Client: The target is a flavin-nucleotide-binding protein from Bacillota, possibly a single domain of it.

Target sequence: MLPDKVRKLFQEHLWYIATYGDEPNVVPVGFKCVCDDGRLAIGAVLLETTLENIKANGKIAVSCANPLTGEAYQIKGTAKIVTEGEAYEHYQKLTEDTFKGTMSLKCAVIITPEKLINCSPNEHNKEDISL

Starting minibinder: NSAENMSKKDIEKLVDEAFADLDKTGDVDALMDRLADKVTDANLDQLRYFREALDKDLDELAKAMKKGKKNTPRQKALASITMHVMFMTELKSQ

In silico complex, binder last:
Amino acid sequence: MLPDKVRKLFQEHLWYIATYGDEPNVVPVGFKCVCDDGRLAIGAVLLETTLENIKANGKIAVSCANPLTGEAYQIKGTAKIVTEGEAYEHYQKLTEDTFKGTMSLKCAVIITPEKLINCSPNEHNKEDISL
Amino acid sequence: NSAENMSKKDIEKLVDEAFADLDKTGDVDALMDRLADKVTDANLDQLRYFREALDKDLDELAKAMKKGKKNTPRQKALASITMHVMFMTELKSQ
């Protein structure tokens, strides 16, 4: 389970997600949440290469930082693409509302955290936190 | 130029002109080149004005699509620039 301070950070700030295929790929995401069960979810409206990479190897890293305080963490884990379930339905509705029905959600991505790395510029930098 | 002193009416006019040009050219990249830097430099009030102007264009696109009229250039442009406004709004709200 993610520590409460990490959950708060990820709830309140933007995520940048990293995946790889032949080369690394990093993109920002805005349709994102920390689920009650400790998994992460994102809604994919415009993502393409990210989804291809996840389909190929299931590997993902998520970076999140508070730009005012410098508090920062990286979560590494396994990503799964879904087209049904609570997260999918939530982001389907959000996409419909945000874009007035002019866009469709491609899918949701469910991320199971496996490693938590402190990226803050302090004495705890690079500490691995067991999940 | 940046969005530094743009009023609500200035932003409405900028958005209207950008989409009018898009309707003539179909050039989504040109629209993004015209708008993206101003959205990036916008403060939270100006980002709200951008969002409101884009919502009007989204409503019009939605109505046209319900009547079976496609406008792929507007669909692509509105998806991209609306996402950019939302991203900058969240970033600057921190």
């Amino acid at each position: 389970m993610l520590p409460d301070k990490v959950r708060k950070l990820f709830q309140e700030h933007l995520w940048y997600i990293a995946t790889y295929g032949d080369e690394p790929n990093v993109v920002p995401v805005g349709f994102k949440c920390v689920c009650d069960d400790g998994r992460l979810a994102i809604g994919a409206v415009l993502l393409e290469t990210t989804l291809e990479n996840i389909k190929a190897n299931g590997k993902i890293a998520v970076s999140c930082a508070n730009p005012l305080t410098g508090e920062a963490y990286q979560i590494k884990g396994t990503a799964k693409i879904v087209t049904e379930g609570e997260a999918y339905e939530h982001y389907q509705k959000l996409t419909e509302d945000t874009f007035k029905g002019t866009m469709s959600l491609k899918c949701a991505v469910i991320i199971t955290p496996e490693k938590l790395i402190n990226c803050s510029p302090n004495e705890h930098n690079k500490e691995d936190i067991s999940l | 130029n940046s969005a530094e002193n743009m009023s609500k009416k200035d932003i409405e006019k900028l958005v209207d002109e950008a989409f009018a040009d898009l309707d003539k050219t179909g050039d989504v990249d040109a629209l993004m080149d015209r708008l993206a830097d101003k959205v990036t430099d916008a403060n939270l009030d100006q980002l709200r004005y951008f969002r409101e102007a884009l919502d009007k264009d989204l409503d019009e696109l939605a109505k046209a699509m319900k009547k079976g009229k496609k406008n792929t250039p507007r669909q692509k442009a509105l998806a991209s620039i609306t996402m950019h406004v939302m991203f900058m709004t969240e970033l600057k709200s921190q």

What is the site like?

Consultant: The binder's third helix lies along the target's Phe99, Lys100 and Thr102. Its fourth helix runs from target Met103 past Phe31 to Leu14. All structures and outcomes here are computed rather than measured, and may be mistaken.

Client: Is the first trial, A36S/A79Y/M86Y, harmful or helpful?

Consultant: Helpful, by prediction, so it becomes the baseline, the design that further swaps build on. Binder Ala79 touches only target Met103, whereas Tyr79 also reaches Val45, Leu46 and Phe99, a hydrophobic patch that plausibly suits a ring. Tyr86 keeps target Phe31 and trades Thr98 for Leu94. Ser36 makes no lasting contact, so the tyrosines are the likelier contributors.

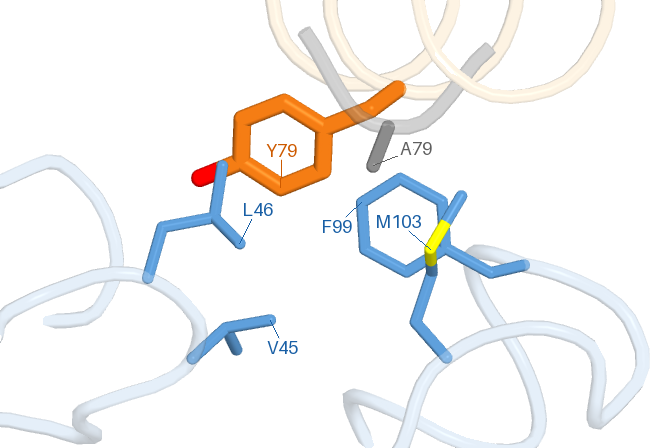
A79Y beside target Val45, Leu46, Phe99 and Met103, with the old side chain gray, the new one orange and target residues blue. In every panel, a dashed line is a polar contact in that particular model; a bond that most other predictions lack is treated as absent in the text.

Client: Hypothetically, would R51K/L58S/T72P/Y86K make binding worse or better?

Consultant: Far worse, as modelled. Lys51 loses arginine's hydrogen bonds to the target backbone at Asp97 and Thr98, Ser58 loses target Phe99, and Lys86 loses target Leu94. The salt bridges to target Lys100 also go. Pro72 lies off the interface, but no single swap can be blamed.

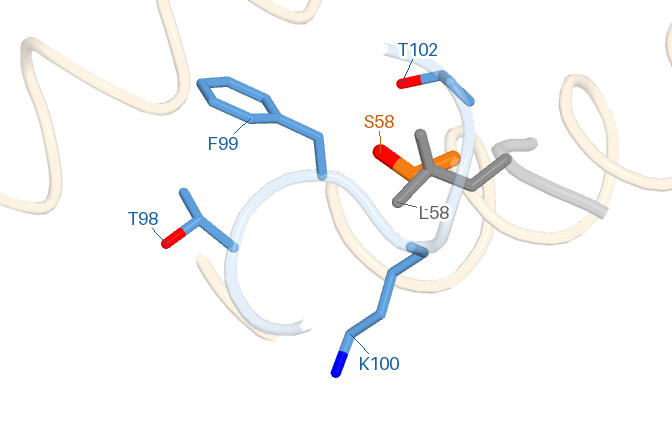
L58S beside target Thr98, Phe99, Lys100 and Thr102.

Client: Describe the binding consequence of L58S/Q75H.

Consultant: A steep predicted decline. In the baseline, binder Leu58 rests against target Phe99 and Lys100, while Gln75 grazes target Met103. The variant cannot be placed reliably, so there are no new contacts to explain the drop.

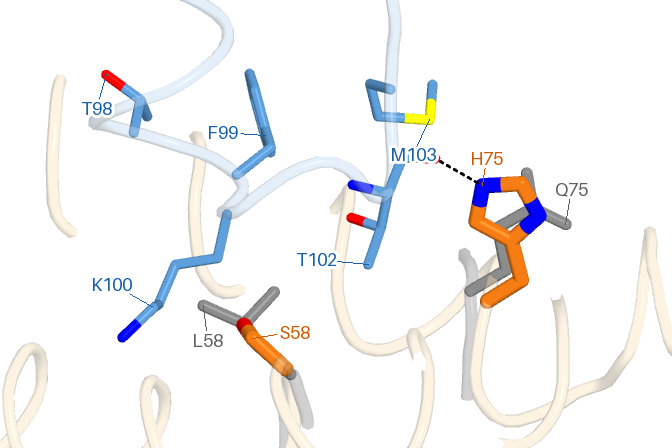
L58S/Q75H beside target Phe99, Lys100, Thr102 and Met103.

Client: Could Q75K/L91Q cost the binder some of its grip?

Consultant: No, the predicted grip tightens, and both swaps join the baseline. Lys75 settles against target Met103, which glutamine only grazes, perhaps because lysine has a longer hydrocarbon stem. Gln91, like the leucine it replaces, only brushes the target near Glu12, where a polar group may be more comfortable. Binder Phe87 also regains contact with target Leu14.

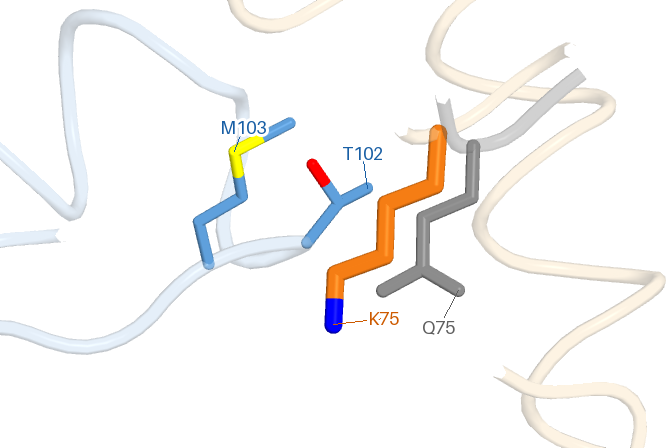
Q75K beside target Thr102 and Met103.

Client: Would D55S/L61F/L78K/Y79S bind any differently from the baseline?

Consultant: Yes, much more weakly by prediction, with no dependable placement. Ser79 removes the ring covering the target's hydrophobic patch, and Lys78 puts a charge near target Phe99 and Met103. Either could hurt, as could altering binder Asp55 and Leu61, which meet target Lys100 and Thr102 respectively.

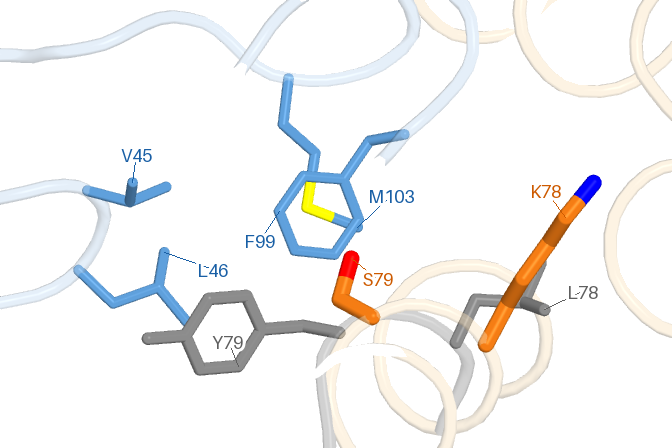
Y79S/L78K laid onto the earlier design's pose, beside target Val45, Leu46, Phe99 and Met103.

Client: Is R51D/D55W/K75Y/Y86S harmful or helpful?

Consultant: Very harmful, the prediction says. Asp51 loses the hydrogen bond to target Thr98's backbone, Ser86 leaves target Phe31 and Leu94, and binder Asp59 loses its salt bridge. Trp55 stays on target Lys100 and Tyr75 adds target Leu46, apparently without making up the losses.

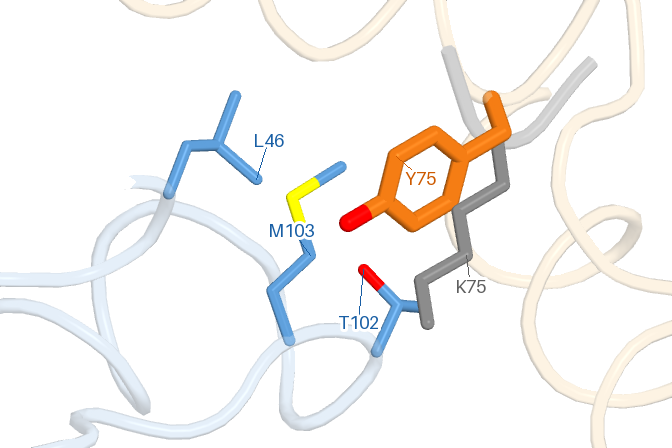
K75Y beside target Leu46, Thr102 and Met103.

Client: Would Y79V/M83Q make binding worse or better?

Consultant: Much worse, as computed. Val79 retains most of tyrosine's partners but falls short of target Val45. Binder Met83 lies against target Phe31 and Phe99, while Gln83 only skims Leu46 and Phe99. A polar amide probably suits those rings poorly, though this trial cannot separate the swaps.

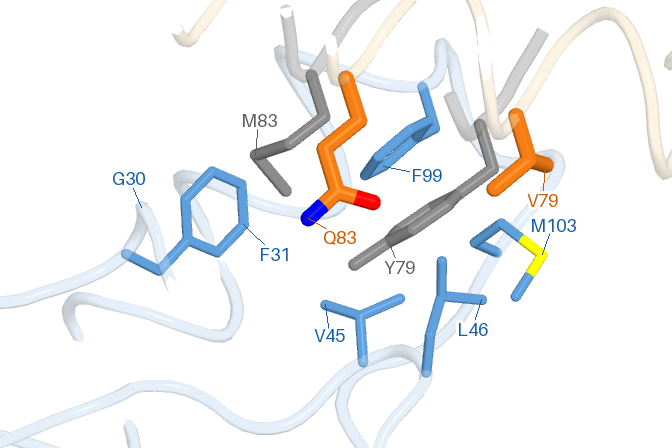
Y79V/M83Q beside target Phe31, Val45, Leu46 and Phe99.

Client: Describe the predicted binding consequence of D55P/Y86I/Q94S.

Consultant: Decline. Ile86 gives up target Phe31 and Leu94 for a faint touch on Thr98, and binder Ser94 drops target Glu12. Pro55 hardly reaches target Lys100 and may distort its own helix, which could explain why binder Arg51 loses its hydrogen bond.

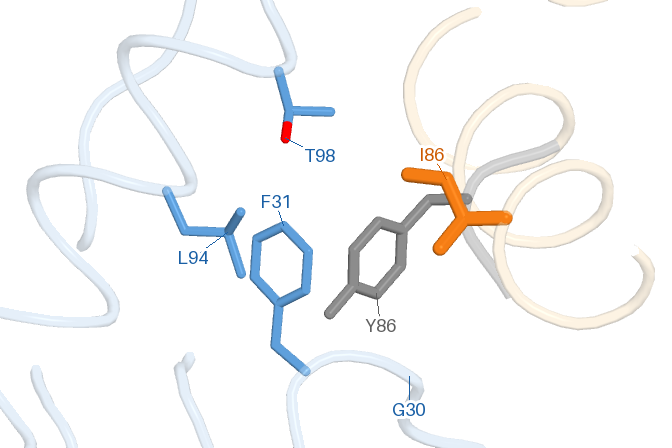
Y86I beside target Phe31, Leu94 and Thr98.

Client: Could D55Y/K75Q cost some grip?

Consultant: Yes, the modelled grip loosens. Tyr55 meets target Lys100 as aspartate does, but has no negative charge to complement it. Gln75 only brushes target Thr102 and Met103, and binder Arg51 again loses its bond to target Thr98.

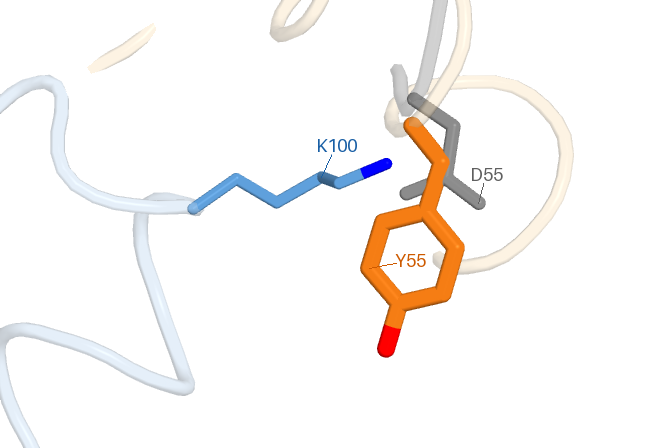
D55Y beside target Lys100.

Client: Would D55E/L58N/L61V/Y86F leave binding any different?

Consultant: Yes, it is expected to be far weaker. The first three swaps alter the face meeting target Phe99, Lys100 and Thr102, while Phe86 strips the hydroxyl from the ring beside target Phe31. With no trustworthy bound arrangement, the cause stays open.

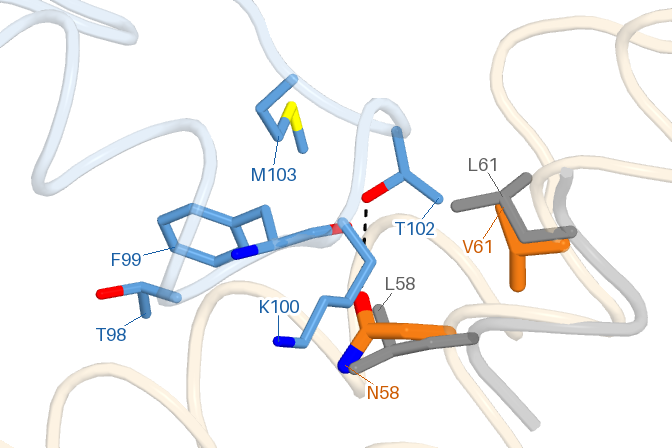
L58N/L61V beside target Phe99, Lys100 and Thr102.

Client: Is R51K/L58S/D59E/T82S harmful or helpful?

Consultant: Helpful, according to the prediction, and this becomes the baseline. Lys51 bonds to the target backbone at Asp97 instead of Thr98, and binder Ala62 now meets target Gly101. Yet Ser58 loses target Phe99, Ser82 loses target Thr98, and Glu59 touches target Lys100 without the old salt bridge. Lys51 also sits near that lysine's like charge.

The contacts don't readily explain the gain, though smaller side chains might let the helices settle differently. R51K and L58S both appear earlier in much poorer variants, so a swap's companions seem to matter.

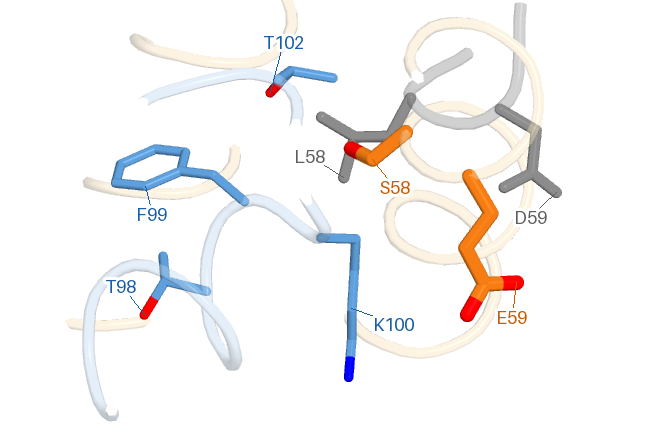
L58S/D59E beside target Thr98, Phe99, Lys100 and Thr102.

Client: Hypothetically, would D55E/Y86M/Q94R bind worse or better?

Consultant: Far worse, by prediction. Met86 keeps target Phe31 but loses Leu94, and the new contacts at target Asp97 and Gly101 disappear. Glu55 stays on target Lys100. Binder Arg94 gains a hydrogen bond to target Gln11's backbone, seemingly too little to compensate.

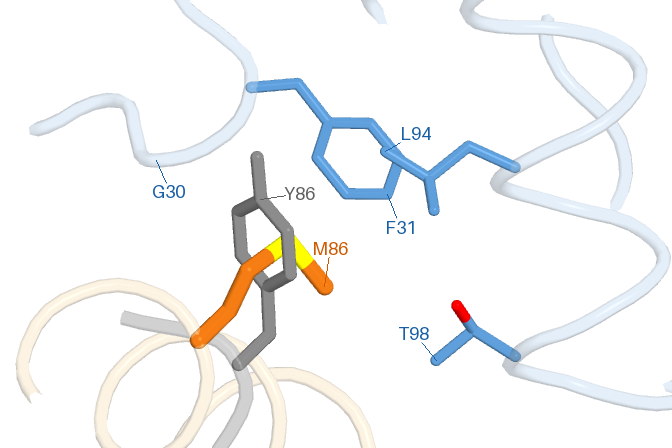
Y86M beside target Phe31, Leu94 and Thr98.

Client: Sum up the binding consequence of K9E/A64K/R74K.

Consultant: Essentially none is predicted, so the baseline stands. These binder positions have no lasting target contact before or after, which probably explains why even a charge reversal is tolerated.

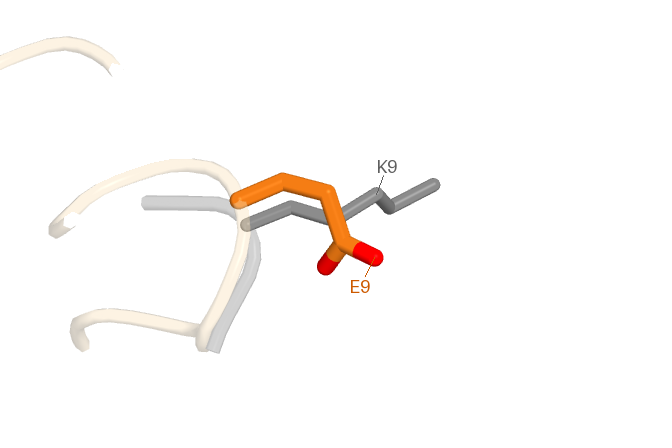
K9E, with no target residue close enough to be drawn.

Client: Could M65T/M83V/Y86W weaken the grip?

Consultant: Yes, the computed grip loosens sharply, and no reliable placement emerges. Binder Met65 touches target Thr102, and Met83 touches target Phe31 and Phe99. Their short, branched replacements have less reach and favor helices less, while Trp86 may be too bulky. These remain guesses.

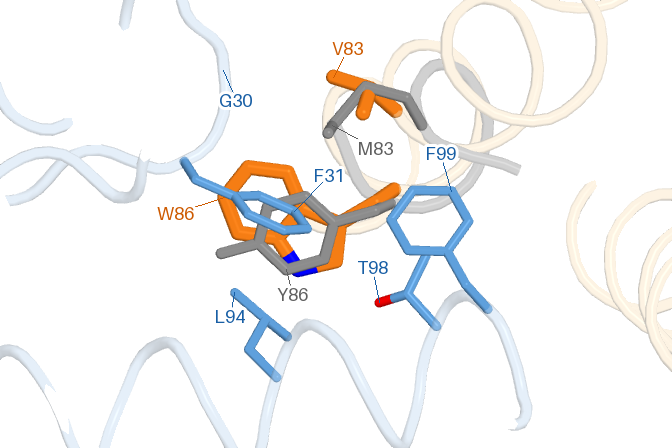
Y86W/M83V beside target Phe31, Leu94 and Phe99.

Client: Would K75Q/Y79I bind any differently from the baseline?

Consultant: Yes, far more weakly, as modelled. Ile79 keeps only target Met103, losing Val45, Leu46 and Phe99, while Gln75 slips off that methionine. Isoleucine is hydrophobic, but it seems to lack the reach of tyrosine.

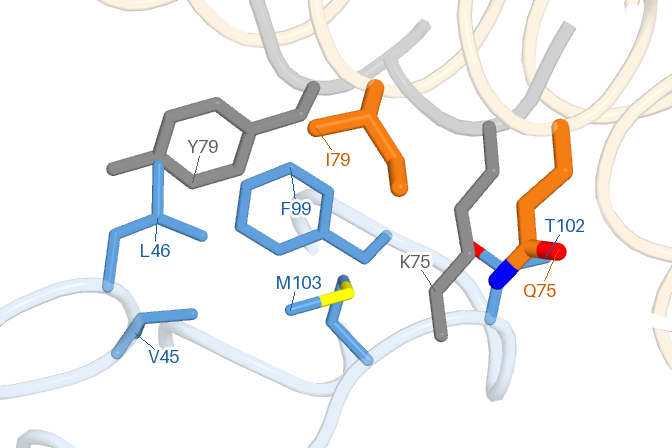
Y79I/K75Q beside target Val45, Leu46, Phe99 and Met103.

Client: Is A62Y/S82F harmful or helpful?

Consultant: Very harmful, by prediction. Binder Ala62 and Ser82 are small residues already touching target Gly101 and Phe99 respectively. Large rings may force the surfaces apart, though the variant's position is too uncertain to confirm that.

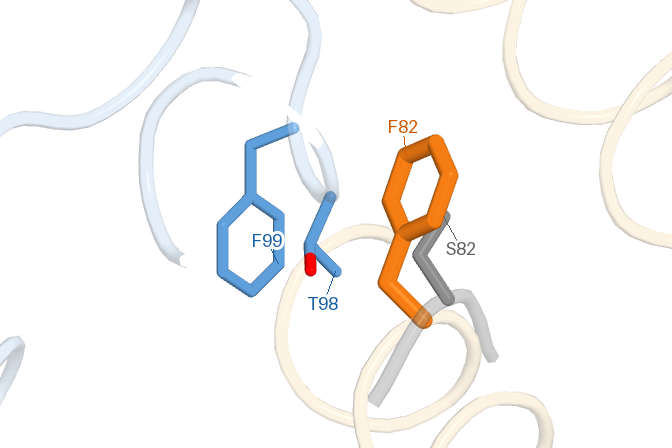
S82F beside target Thr98 and Phe99.

Client: Would M65N/K75W/Y86S/F87V make binding worse or better?

Consultant: Much worse, as computed. Asn65 loses target Thr102, Ser86 merely skims the target surface that tyrosine covers, and Val87 trades target His13 and Leu14 for Gly30. Trp75 adds target Leu46 and a hydrogen bond to Thr102's backbone, but the lost packing appears to outweigh that.

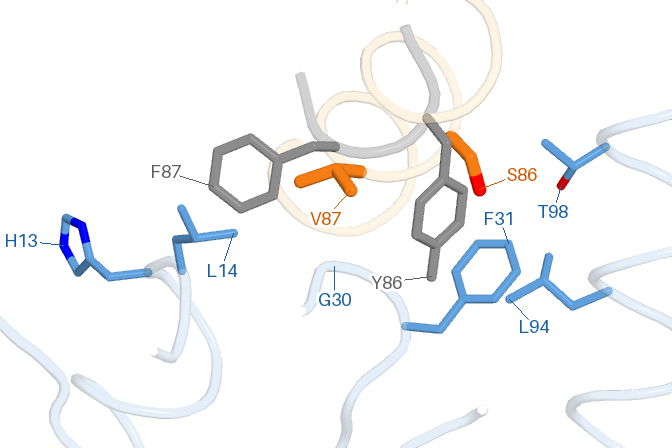
Y86S/F87V beside target His13, Leu14, Phe31 and Leu94.

Client: Which design comes out best?

Consultant: The one combining A36S/A79Y/M86Y, Q75K/L91Q and R51K/L58S/D59E/T82S. It is predicted to bind far better than the start, with a confidently modelled interface.

Final sequence: NSAENMSKKDIEKLVDEAFADLDKTGDVDALMDRLSDKVTDANLDQLRYFKEALDKDSEELAKAMKKGKKNTPRKKALYSISMHVYFMTEQKSQ

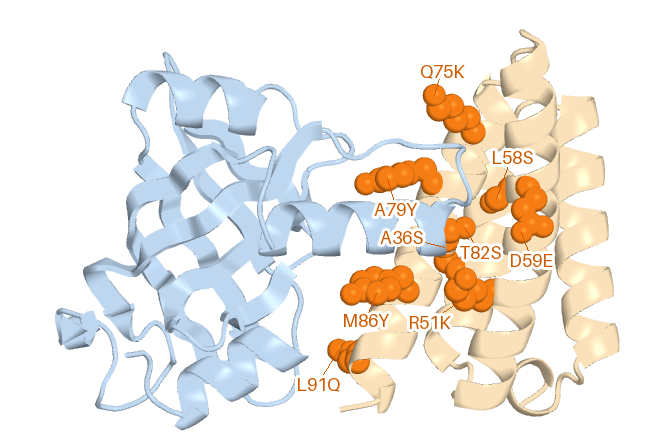
The final complex, with the target pale blue, the binder pale orange and side chains that differ from the start as orange spheres.

Client: What does this target want from a binder?

Consultant: The predictions favor broad hydrophobic coverage from the binder's fourth helix. That means Tyr79 across target Val45, Leu46, Phe99 and Met103, flexible Met83 against target Phe31 and Phe99, and Tyr86 on target Phe31 and Leu94. Flanking them are long-stemmed Lys75 on target Met103 and aromatic Phe87 on target His13 and Leu14.

On the third helix, they favor a hydrogen-bond donor at 51 for the target backbone, acidic residues at 55 and 59 around target Lys100, and hydrophobic Leu61 and Met65 on target Thr102. Binder positions 62 and 82 seem best kept small, and serine at 58 suits only some combinations.

They disfavor replacing either tyrosine, making 83 shorter or polar, and putting proline at 55. Every trial changes several residues at once, so each of these preferences is an inference.